A phenylalanine on a surface loop is the landmark of this site on a bacterial acyl-CoA-binding protein. Near it lie a methionine at the start of a helix and several positively charged side chains. The binder is a helical minibinder of 91 residues. All structures and outcomes here are computed, and none has been tested in the laboratory.

Target sequence: MDIHQQFEQAQEQLNTLTTRPNNDMLLSLYSLFKQASEGDCTGTRPSAFSMAKFAKFTAWEKQAGRSAEECMEEYIDLVKRLVN

Starting binder: MTLEERKKAARDLLEDVEDGEGEIFGNLEDLLNMMKEISKAVKKEDKETGENLKEFRELIYNHFSEEERKKPFNEESLEKLAEYLREIIAQ

Backbone model:
């Protein structure tokens, strides 16, 4: 199974969780997904009072420069820890 | 915070709630803990915004009981937060 298929499988596995991951884990998963799917973070930083948007933008920004495959590998590893 | 700053802060947070962005928080306490961390980080570059975040956090914290803050976010509990934010905006 190639890395793109594993990445898609990990996304499906994440949807099966009955226990909500903590905020840091959710932000990590979000940022890796965005970097892998869309590349480097772009646009204007949201208001700090729009906290979820601000946190998501900040997390995505920290992934800048990483390749899609590197981010997919880390995403897959994180999901494996959550489901096992 | 001035009244206008408080209203703007409430509008910004309400936008998160209405856009479904609050899904990354498990409950209000998680949200308020994140606000505290953002306040600390922002103060390093913008002291006024960081202090305003701290003050806004305390405003929300004091309005909700410990039980309400720990209740898992769902449609009902998110609406209670949205309702308070609208009250702030209406002042």
């Amino acid at each position: 199974m190639d890395i793109h298929q594993q990445f898609e499988q990990a996304q499906e596995q994440l949807n099966t969780l009955t226990t909500r991951p903590n905020n840091d884990m959710l932000l990590s998963l979000y940022s890796l997904f965005k970097q892998a799917s869309e590349g480097d973070c772009t646009g204007t930083r949201p208001s700090a009072f729009s906290m979820a948007k601000f946190a998501k933008f900040t997390a995505w920004e920290k992934q800048a420069g990483r390749s899609a495959e590197e981010c997919m590998e880390e995403y897959i590893d994180l999901v494996k820890r959550l489901v096992n | 915070m001035t009244l206008e700053e408080r209203k703007k802060a409430a509008r910004d947070l309400l936008e998160d709630v209405e856009d479904g962005e609050g899904e990354i928080f498990g409950n209000l306490e998680d949200l308020l803990n994140m606000m505290k961390e953002i306040s600390k980080a922002v103060k390093k570059e913008d002291k006024e915004t960081g202090e305003n975040l701290k003050e806004f956090r305390e405003l929300i914290y004091n309005h909700f009981s410990e039980e309400e803050r720990k209740k898992p976010f769902n449609e009902e509990s998110l609406e209670k937060l949205a309702e308070y934010l609208r009250e702030i905006i209406a002042q």

At the outset, all three binder helices help surround the target's Phe49 and Met51. The first also reaches target Ser47, Ser50, Ala52 and Lys53, and the loop after it meets target Arg20, Leu27 and Lys56. Each round makes paired replacements in the incumbent, the best design so far. Replaced residues always belong to the binder, and the residues they contact belong to the target.

## Round 1: D12E/E23Q

Asp12 hydrogen-bonds to target Ser47, rests against Phe49 and bonds to Ser50 through a backbone contact. Glu23 has a backbone hydrogen bond with target Arg20. Predicted affinity falls, and the starting design remains the incumbent.

Gln23 keeps its bond, while Glu12 holds Ser47 and Phe49 but loses Ser50. The extra methylene may put the first helix slightly out of register, though the charge removed at 23 could also matter.

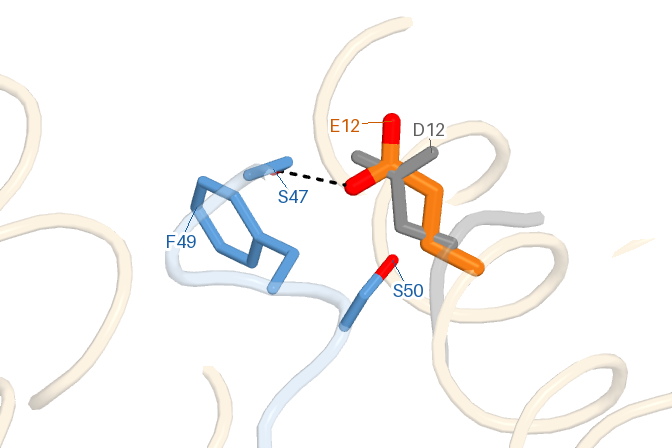
D12E beside target Ser47, Phe49 and Ser50, with the old side chain gray, the new one orange and target residues blue. Here and below, any dashes link polar atoms that lie close in one sampled model; the text goes by what most predictions agree on, which may be fewer bonds.

## Round 2: L13F/E23R

Leu13 only grazes target Phe49, and Glu23 bonds to Arg20. Predicted affinity is essentially unchanged, so the incumbent stays.

Phe13 reaches target Met51, but Arg23 nearly loses touch with Arg20. Binder Phe25 gains target Asn23, while binder Ile24 leaves Ala52. These gains and losses may cancel.

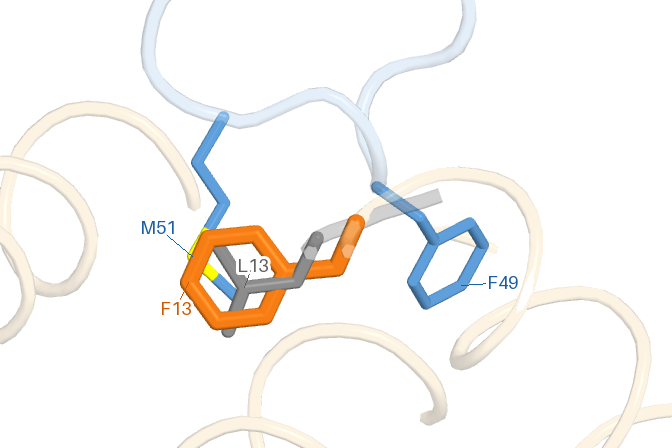
L13F with target Phe49 and Met51.

## Round 3: D12Y/I38A

Asp12 ties down the target's Ser47–Ser50 loop, and Ile38, in the second helix, lies against Met51 and Phe54. The pair is expected to reduce affinity and is dropped.

Tyr12 touches Ser47 and Phe49 but forms neither of the aspartate's hydrogen bonds. Ala38 retains its neighbors with less surface to offer. Lost bonding and thinner packing are both plausible costs.

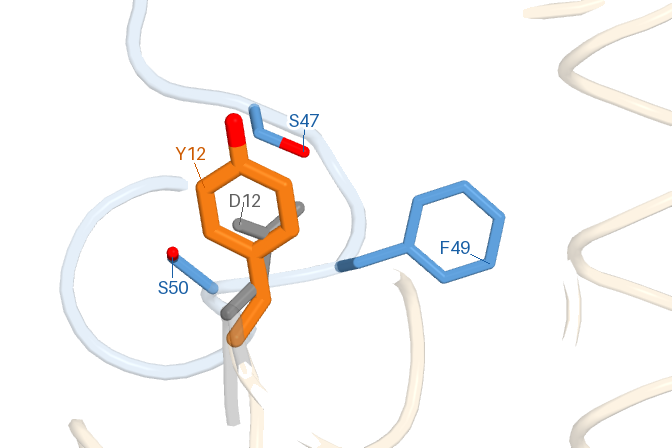
D12Y with target Ser47, Phe49 and Ser50.

## Round 4: D16F/T49G

Asp16 sits against target Ser50 and Ala52 and hydrogen-bonds to the backbone of Met51 and Ala52. Binder Thr49 just brushes target Phe49. Predicted affinity drops sharply, and the variant is discarded.

It cannot be placed reliably on the target. The first turn of a helix exposes backbone NH groups, which a carboxylate can cap and a phenyl ring cannot. That is a likely cause, although glycine may also loosen the binder's third helix.

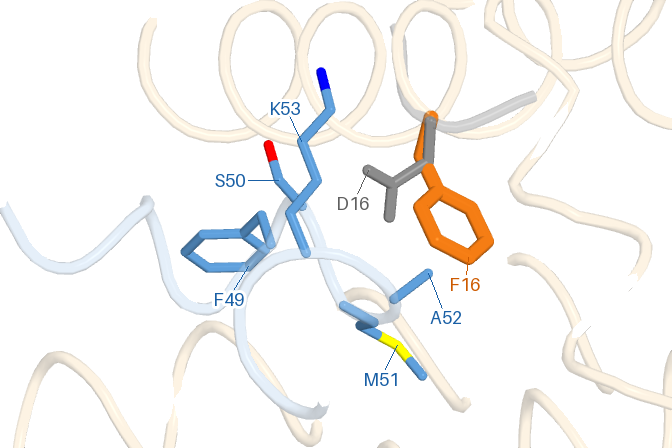
D16F, laid onto the earlier design's pose, with target Phe49, Ser50, Met51, Ala52 and Lys53.

## Round 5: E15K/F25Q

Glu15 forms a salt bridge with target Lys53. Phe25 covers Met51 and Ala52 and has a backbone hydrogen bond with Arg20. This variant comes out far behind in the prediction and is set aside.

Both new residues make only faint contact, and binder Ile24 loses Arg20 and Leu27. Binder Asp16 picks up a salt bridge to Lys53 but eases off Ala52. Removing the ring probably unsettles the binder loop, while Lys15 turns an attraction into a possible repulsion.

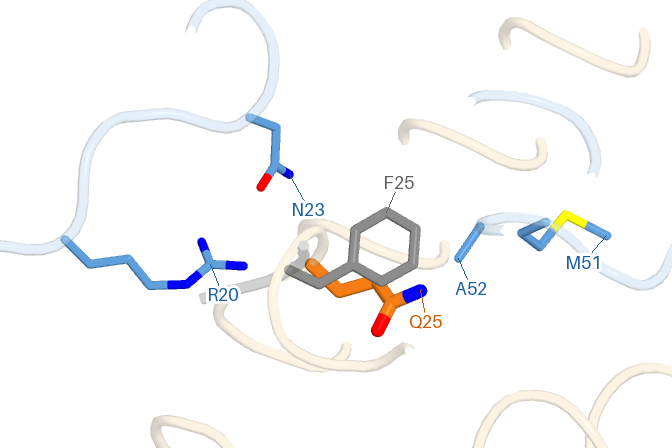
F25Q with target Arg20, Asn23, Met51 and Ala52.

## Round 6: D12T/E15K

Asp12 bonds to target Ser47 and Ser50, and Glu15 pairs with Lys53. Changing both is predicted to diminish binding, so neither is kept.

Thr12 touches Phe49 and Ser50 without hydrogen bonds, and Lys15 finds no lasting partner. Binder Asp16 trades its backbone bonds with Met51 and Ala52 for a bond to Ser50, suggesting that these acids hold the first helix in position together.

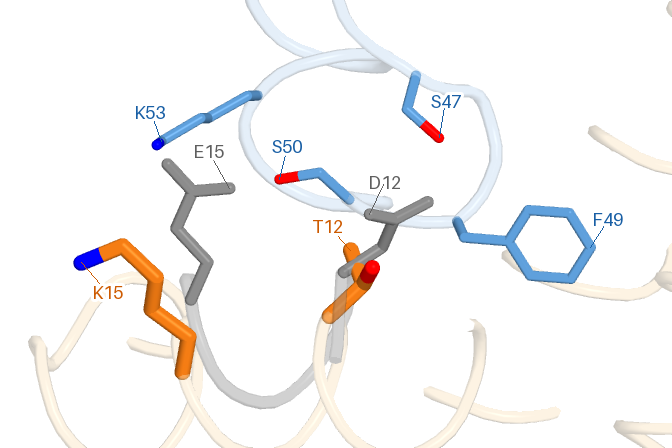
D12T/E15K with target Ser47, Phe49, Ser50 and Lys53.

## Round 7: D16L/V42M

Asp16 caps the target helix at Met51 and Ala52, while Val42 sits at the fringe of Ala48 and Phe54. Predicted affinity falls steeply, leaving the incumbent in place.

No trustworthy complex emerges. Leucine is close to aspartate in shape but cannot accept hydrogen bonds, which points to the cap's chemistry. Met42 may contribute too.

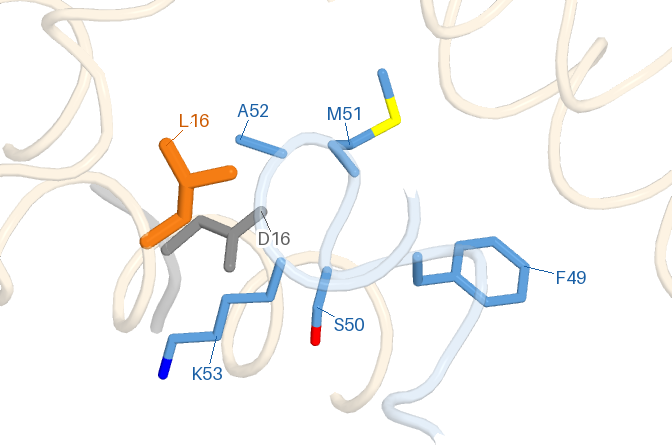
D16L with target Phe49, Ser50, Met51, Ala52 and Lys53.

## Round 8: D30W/L31N

Asp30 is marginally in reach of target Asn23, and Leu31 rests on Met51. The variant comes out behind in the prediction and goes no further.

Trp30 settles against Asn23, and Asn31 still meets Met51. Binder Phe25 gains target Asn23 and Leu27 but loses its Arg20 bond, and binder Ile24 leaves Leu27. The loop shift may be the cost, or asparagine may be poor company for a methionine.

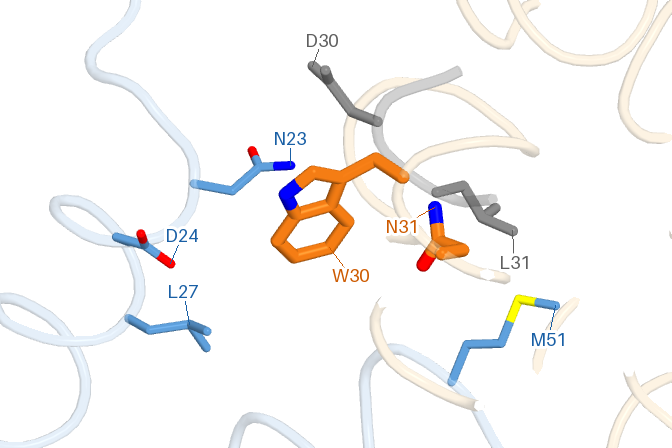
D30W/L31N with target Asn23, Asp24, Leu27 and Met51.

## Round 9: E29G/I38Q

Glu29 has no consistent partner on the target, and Ile38 lies against Met51 and Phe54. Predicted affinity rises, and this design becomes the incumbent.

Gln38 preserves the packing and adds a hydrogen bond to the backbone of Ala48. Binder Asp16 also gains a backbone bond to Lys53. Glutamine seems well suited here, with methylenes for the nonpolar patch and an amide for its edge. Gly29 stays clear of the target, but an indirect contribution cannot be excluded.

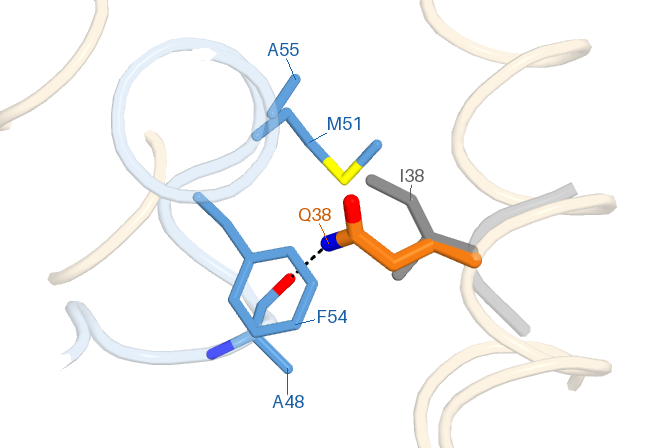
I38Q with target Ala48, Met51, Phe54 and Ala55.

## Round 10: D12S/E23D

Asp12 engages target Ser47, Phe49 and Ser50. In the new incumbent, Glu23 has a salt bridge with Lys56 as well as its Arg20 bond. Shortening both is expected to reduce affinity, and the incumbent holds.

Asp23 keeps both interactions. Ser12 keeps Phe49 and Ser50 but loses Ser47, making it the likelier culprit. Round 1 lost the opposite serine, so aspartate may have just the reach to serve both.

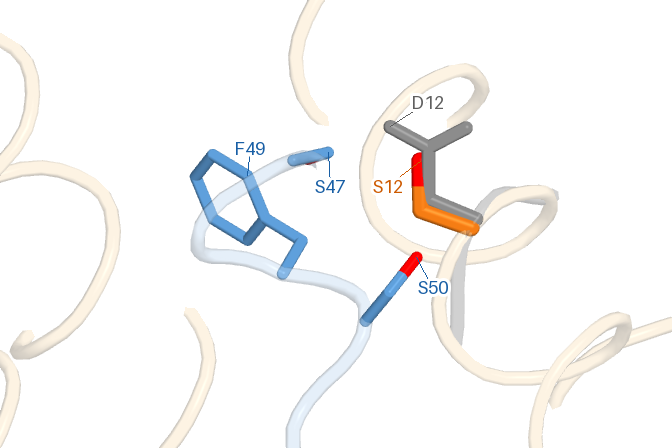
D12S with target Ser47, Phe49 and Ser50.

## Round 11: G22L/L53M

Gly22 skims target Ala52, and binder Leu53 lies against Ala48 and Phe49. Predicted affinity declines, and the pair is rejected.

The new side chains keep the same neighbors, but binder Gln38 loses its Ala48 bond, Asp16 its Lys53 bond and Phe25 its contact with Met51. A small shift in seating may be responsible, though which replacement causes it is unclear.

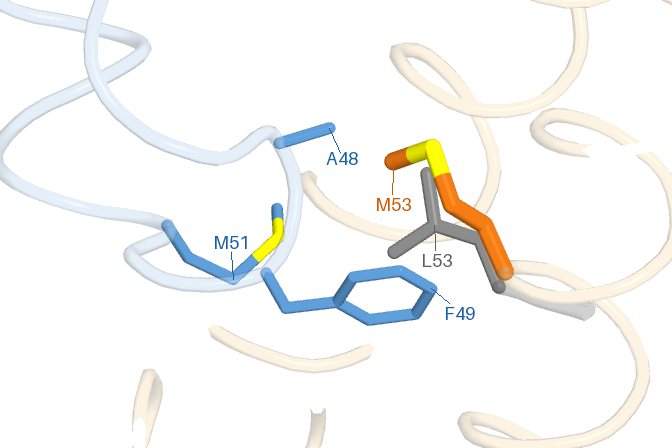
L53M with target Ala48, Phe49 and Met51.

## Round 12: A9K/L31Y

Ala9 sits against target Phe49, while Leu31 now only brushes Met51. These replacements are predicted to diminish binding greatly and are not retained.

The binder's placement becomes uncertain, leaving no contacts to interpret. A long, charged lysine may crowd the space that alanine leaves for Phe49, and tyrosine may be too bulky near Met51.

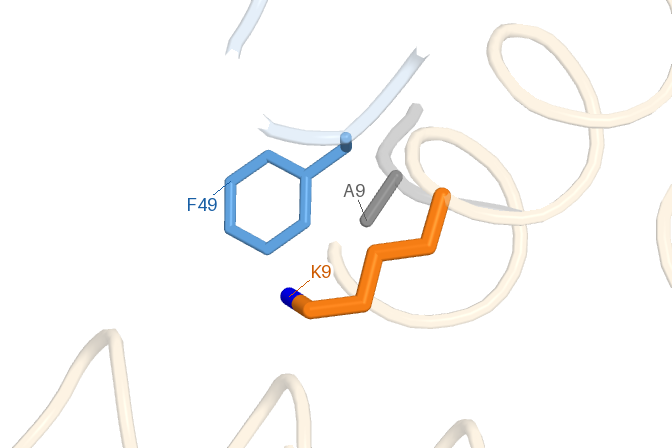
A9K with target Phe49.

## Round 13: L13V/Q38M

In the incumbent, Leu13 contacts target Met51, and Gln38 touches Met51 and Phe54 while bonding to Ala48. The prediction puts this variant far behind, so the incumbent continues.

Val13 merely grazes Phe49. Met38 touches Ala48 and Phe54 but has no hydrogen bond, and binder Asp16 loses its Lys53 bond. Both positions let go of Met51, which probably compounds the loss of the amide.

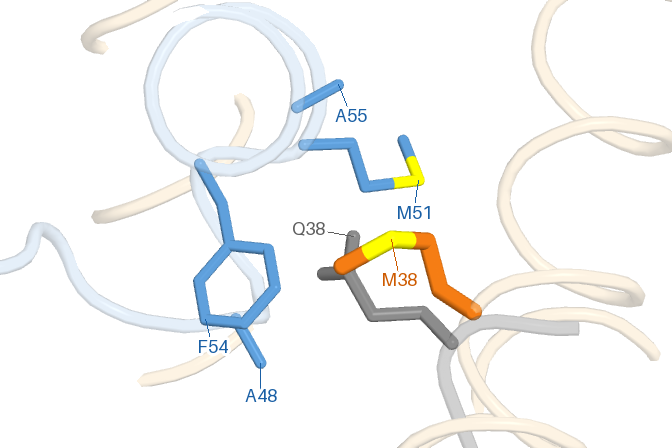
Q38M with target Ala48, Met51, Phe54 and Ala55.

## Round 14: D12S/I24F

Asp12 bonds to target Ser47 and Ser50. Ile24 nestles against Leu27 and Ala52, with a backbone hydrogen bond to Arg20. Predicted affinity falls, and neither replacement is adopted.

Ser12 again loses Ser47. Phe24 adds target Asn23, but binder positions 24 and 25 lose their Arg20 bonds and Glu23 loses Lys56. The ring appears to displace the loop, although D12S alone might explain the decline.

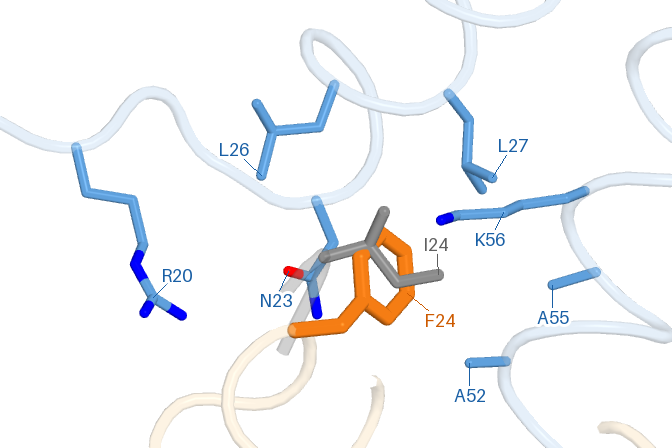
I24F with target Arg20, Asn23, Leu26, Leu27, Ala52, Ala55 and Lys56.

## Round 15: D19Y/T49I

Asp19 forms a salt bridge with target Lys53, and binder Thr49 lightly touches Ala48 and Phe49. The variant draws roughly level in the prediction, and the incumbent is retained.

Tyr19 makes no steady contact, and Ile49 stays peripheral. Binder Asp12 loses its Ser50 bond and Asp16 its Lys53 bond, so the contacts do not explain the tie. The Asp19 bridge may be dispensable with other acids near Lys53.

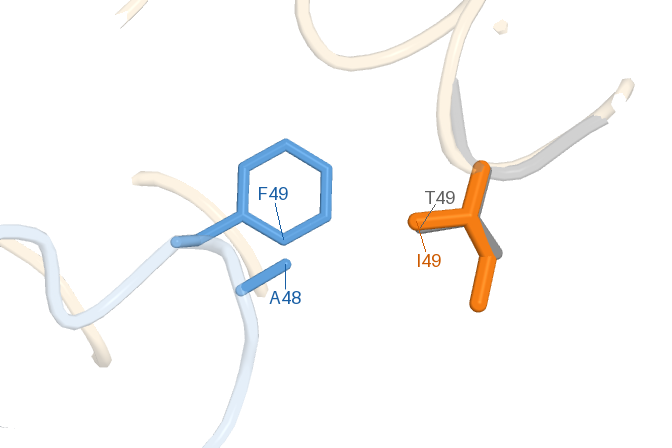
T49I with target Ala48 and Phe49.

## Round 16: G22M/M34S

Gly22 is at the edge of target Ala52, and Met34 leans on Met51. The pair is expected to enhance affinity, and it joins E29G/I38Q in a new incumbent.

Met22 and Ser34 touch the target only lightly. Binder Asn52 gains contact with Phe49, while Asp16 gives up its Lys53 bond. The smaller residue at 34 may let the helices settle differently, but the contacts offer no clear explanation, and neither replacement can take sole credit.

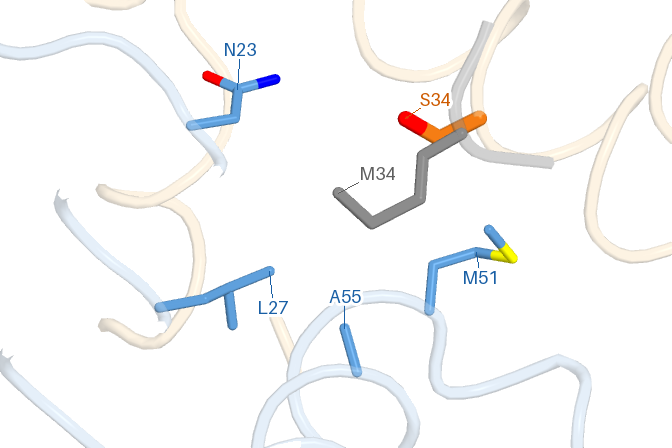
M34S with target Asn23, Leu27, Met51 and Ala55.

## Round 17: D16I/I24L

Asp16 bonds to the backbone of target Met51 and Ala52, and Ile24 contacts Arg20, Leu27 and Ala52. Predicted affinity plunges, and the variant is abandoned.

As with phenylalanine and leucine at 16, no dependable binding arrangement is found. Leu24 is a conservative change, so the missing helix cap is the stronger suspect.

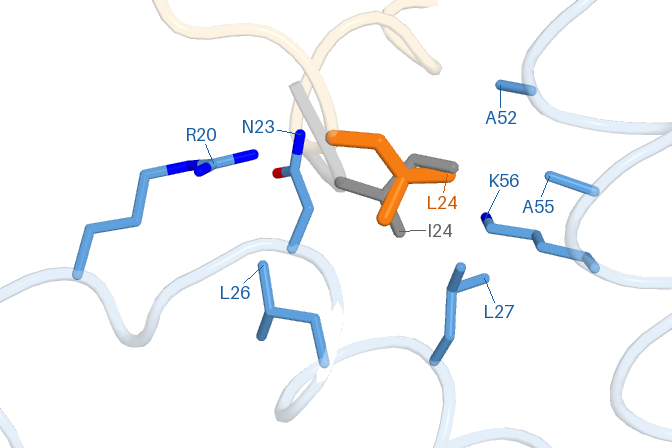
I24L with target Arg20, Asn23, Leu26, Leu27, Ala52, Ala55 and Lys56.

## Round 18: E21R/E23M

Glu21 and Glu23 both form salt bridges with target Lys56. Glu21 also rests against Lys53, and Glu23 bonds to Arg20. The replacements are predicted to diminish binding, and the incumbent stands.

Both bridges disappear, and Arg21 brings positive charge close to Lys53, though Met23 keeps the Arg20 bond. Since arginine at 23 was tolerated in round 2, the charge reversal at 21, or losing both acids together, is the likelier cause.

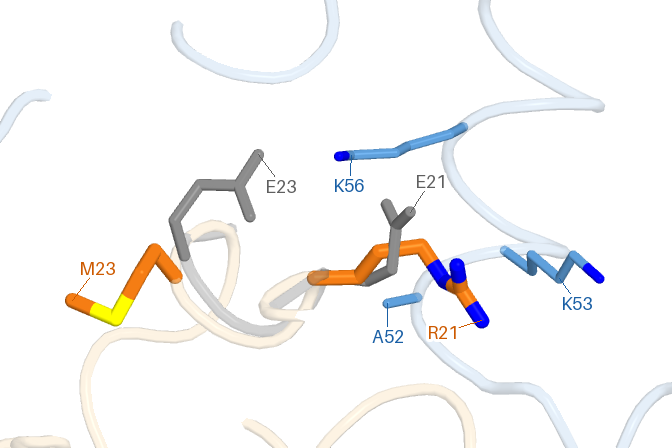
E21R/E23M with target Ala52, Lys53 and Lys56.

## What the target wants

The best design is that of round 16, carrying G22M/E29G/M34S/I38Q. Its predicted affinity is far above that of the start, and its interface is modelled with confidence.

Final binder: MTLEERKKAARDLLEDVEDGEMEIFGNLGDLLNSMKEQSKAVKKEDKETGENLKEFRELIYNHFSEEERKKPFNEESLEKLAEYLREIIAQ

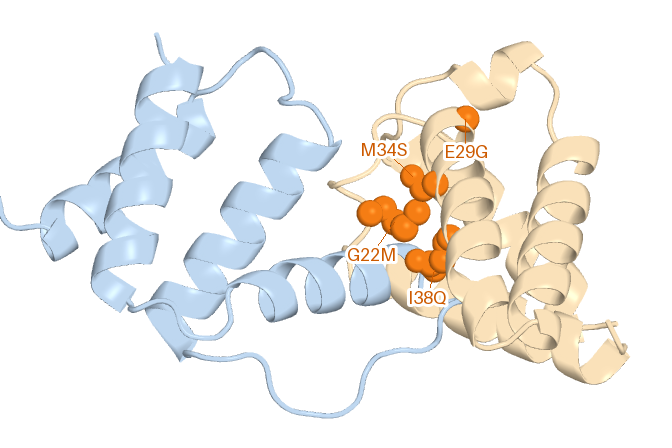
The final complex, with the target pale blue, the binder pale orange and side chains that differ from the start as orange spheres.

The predictions favor precise polar contacts around a nonpolar center, with the caveat that every replacement was tried alongside another. The clearest preference is for binder Asp16, capping the target helix at Met51 and Ala52. Binder position 12 also favors aspartate, reaching both target Ser47 and Ser50. At binder position 38, glutamine combines packing against Met51 and Phe54 with a bond to the backbone of Ala48.

Target Phe49 is best accommodated by a small binder Ala9, with binder Leu53 and Phe56 alongside. Target Met51 favors sizable nonpolar neighbors at binder positions 13, 25, 31 and 35, although 34 can be small. Binder Ile24 and Phe25 cover target Leu27 and Ala52 while holding Arg20 through backbone hydrogen bonds. Acids at binder positions 15 and 21 complement target Lys53 and Lys56, while those at 19 and 23 appear more negotiable.

The predictions argue against hydrophobic residues at binder position 16, positive charge at 9, 15 or 21, loss of the ring at 25, and added bulk that displaces the binder loop from target Arg20.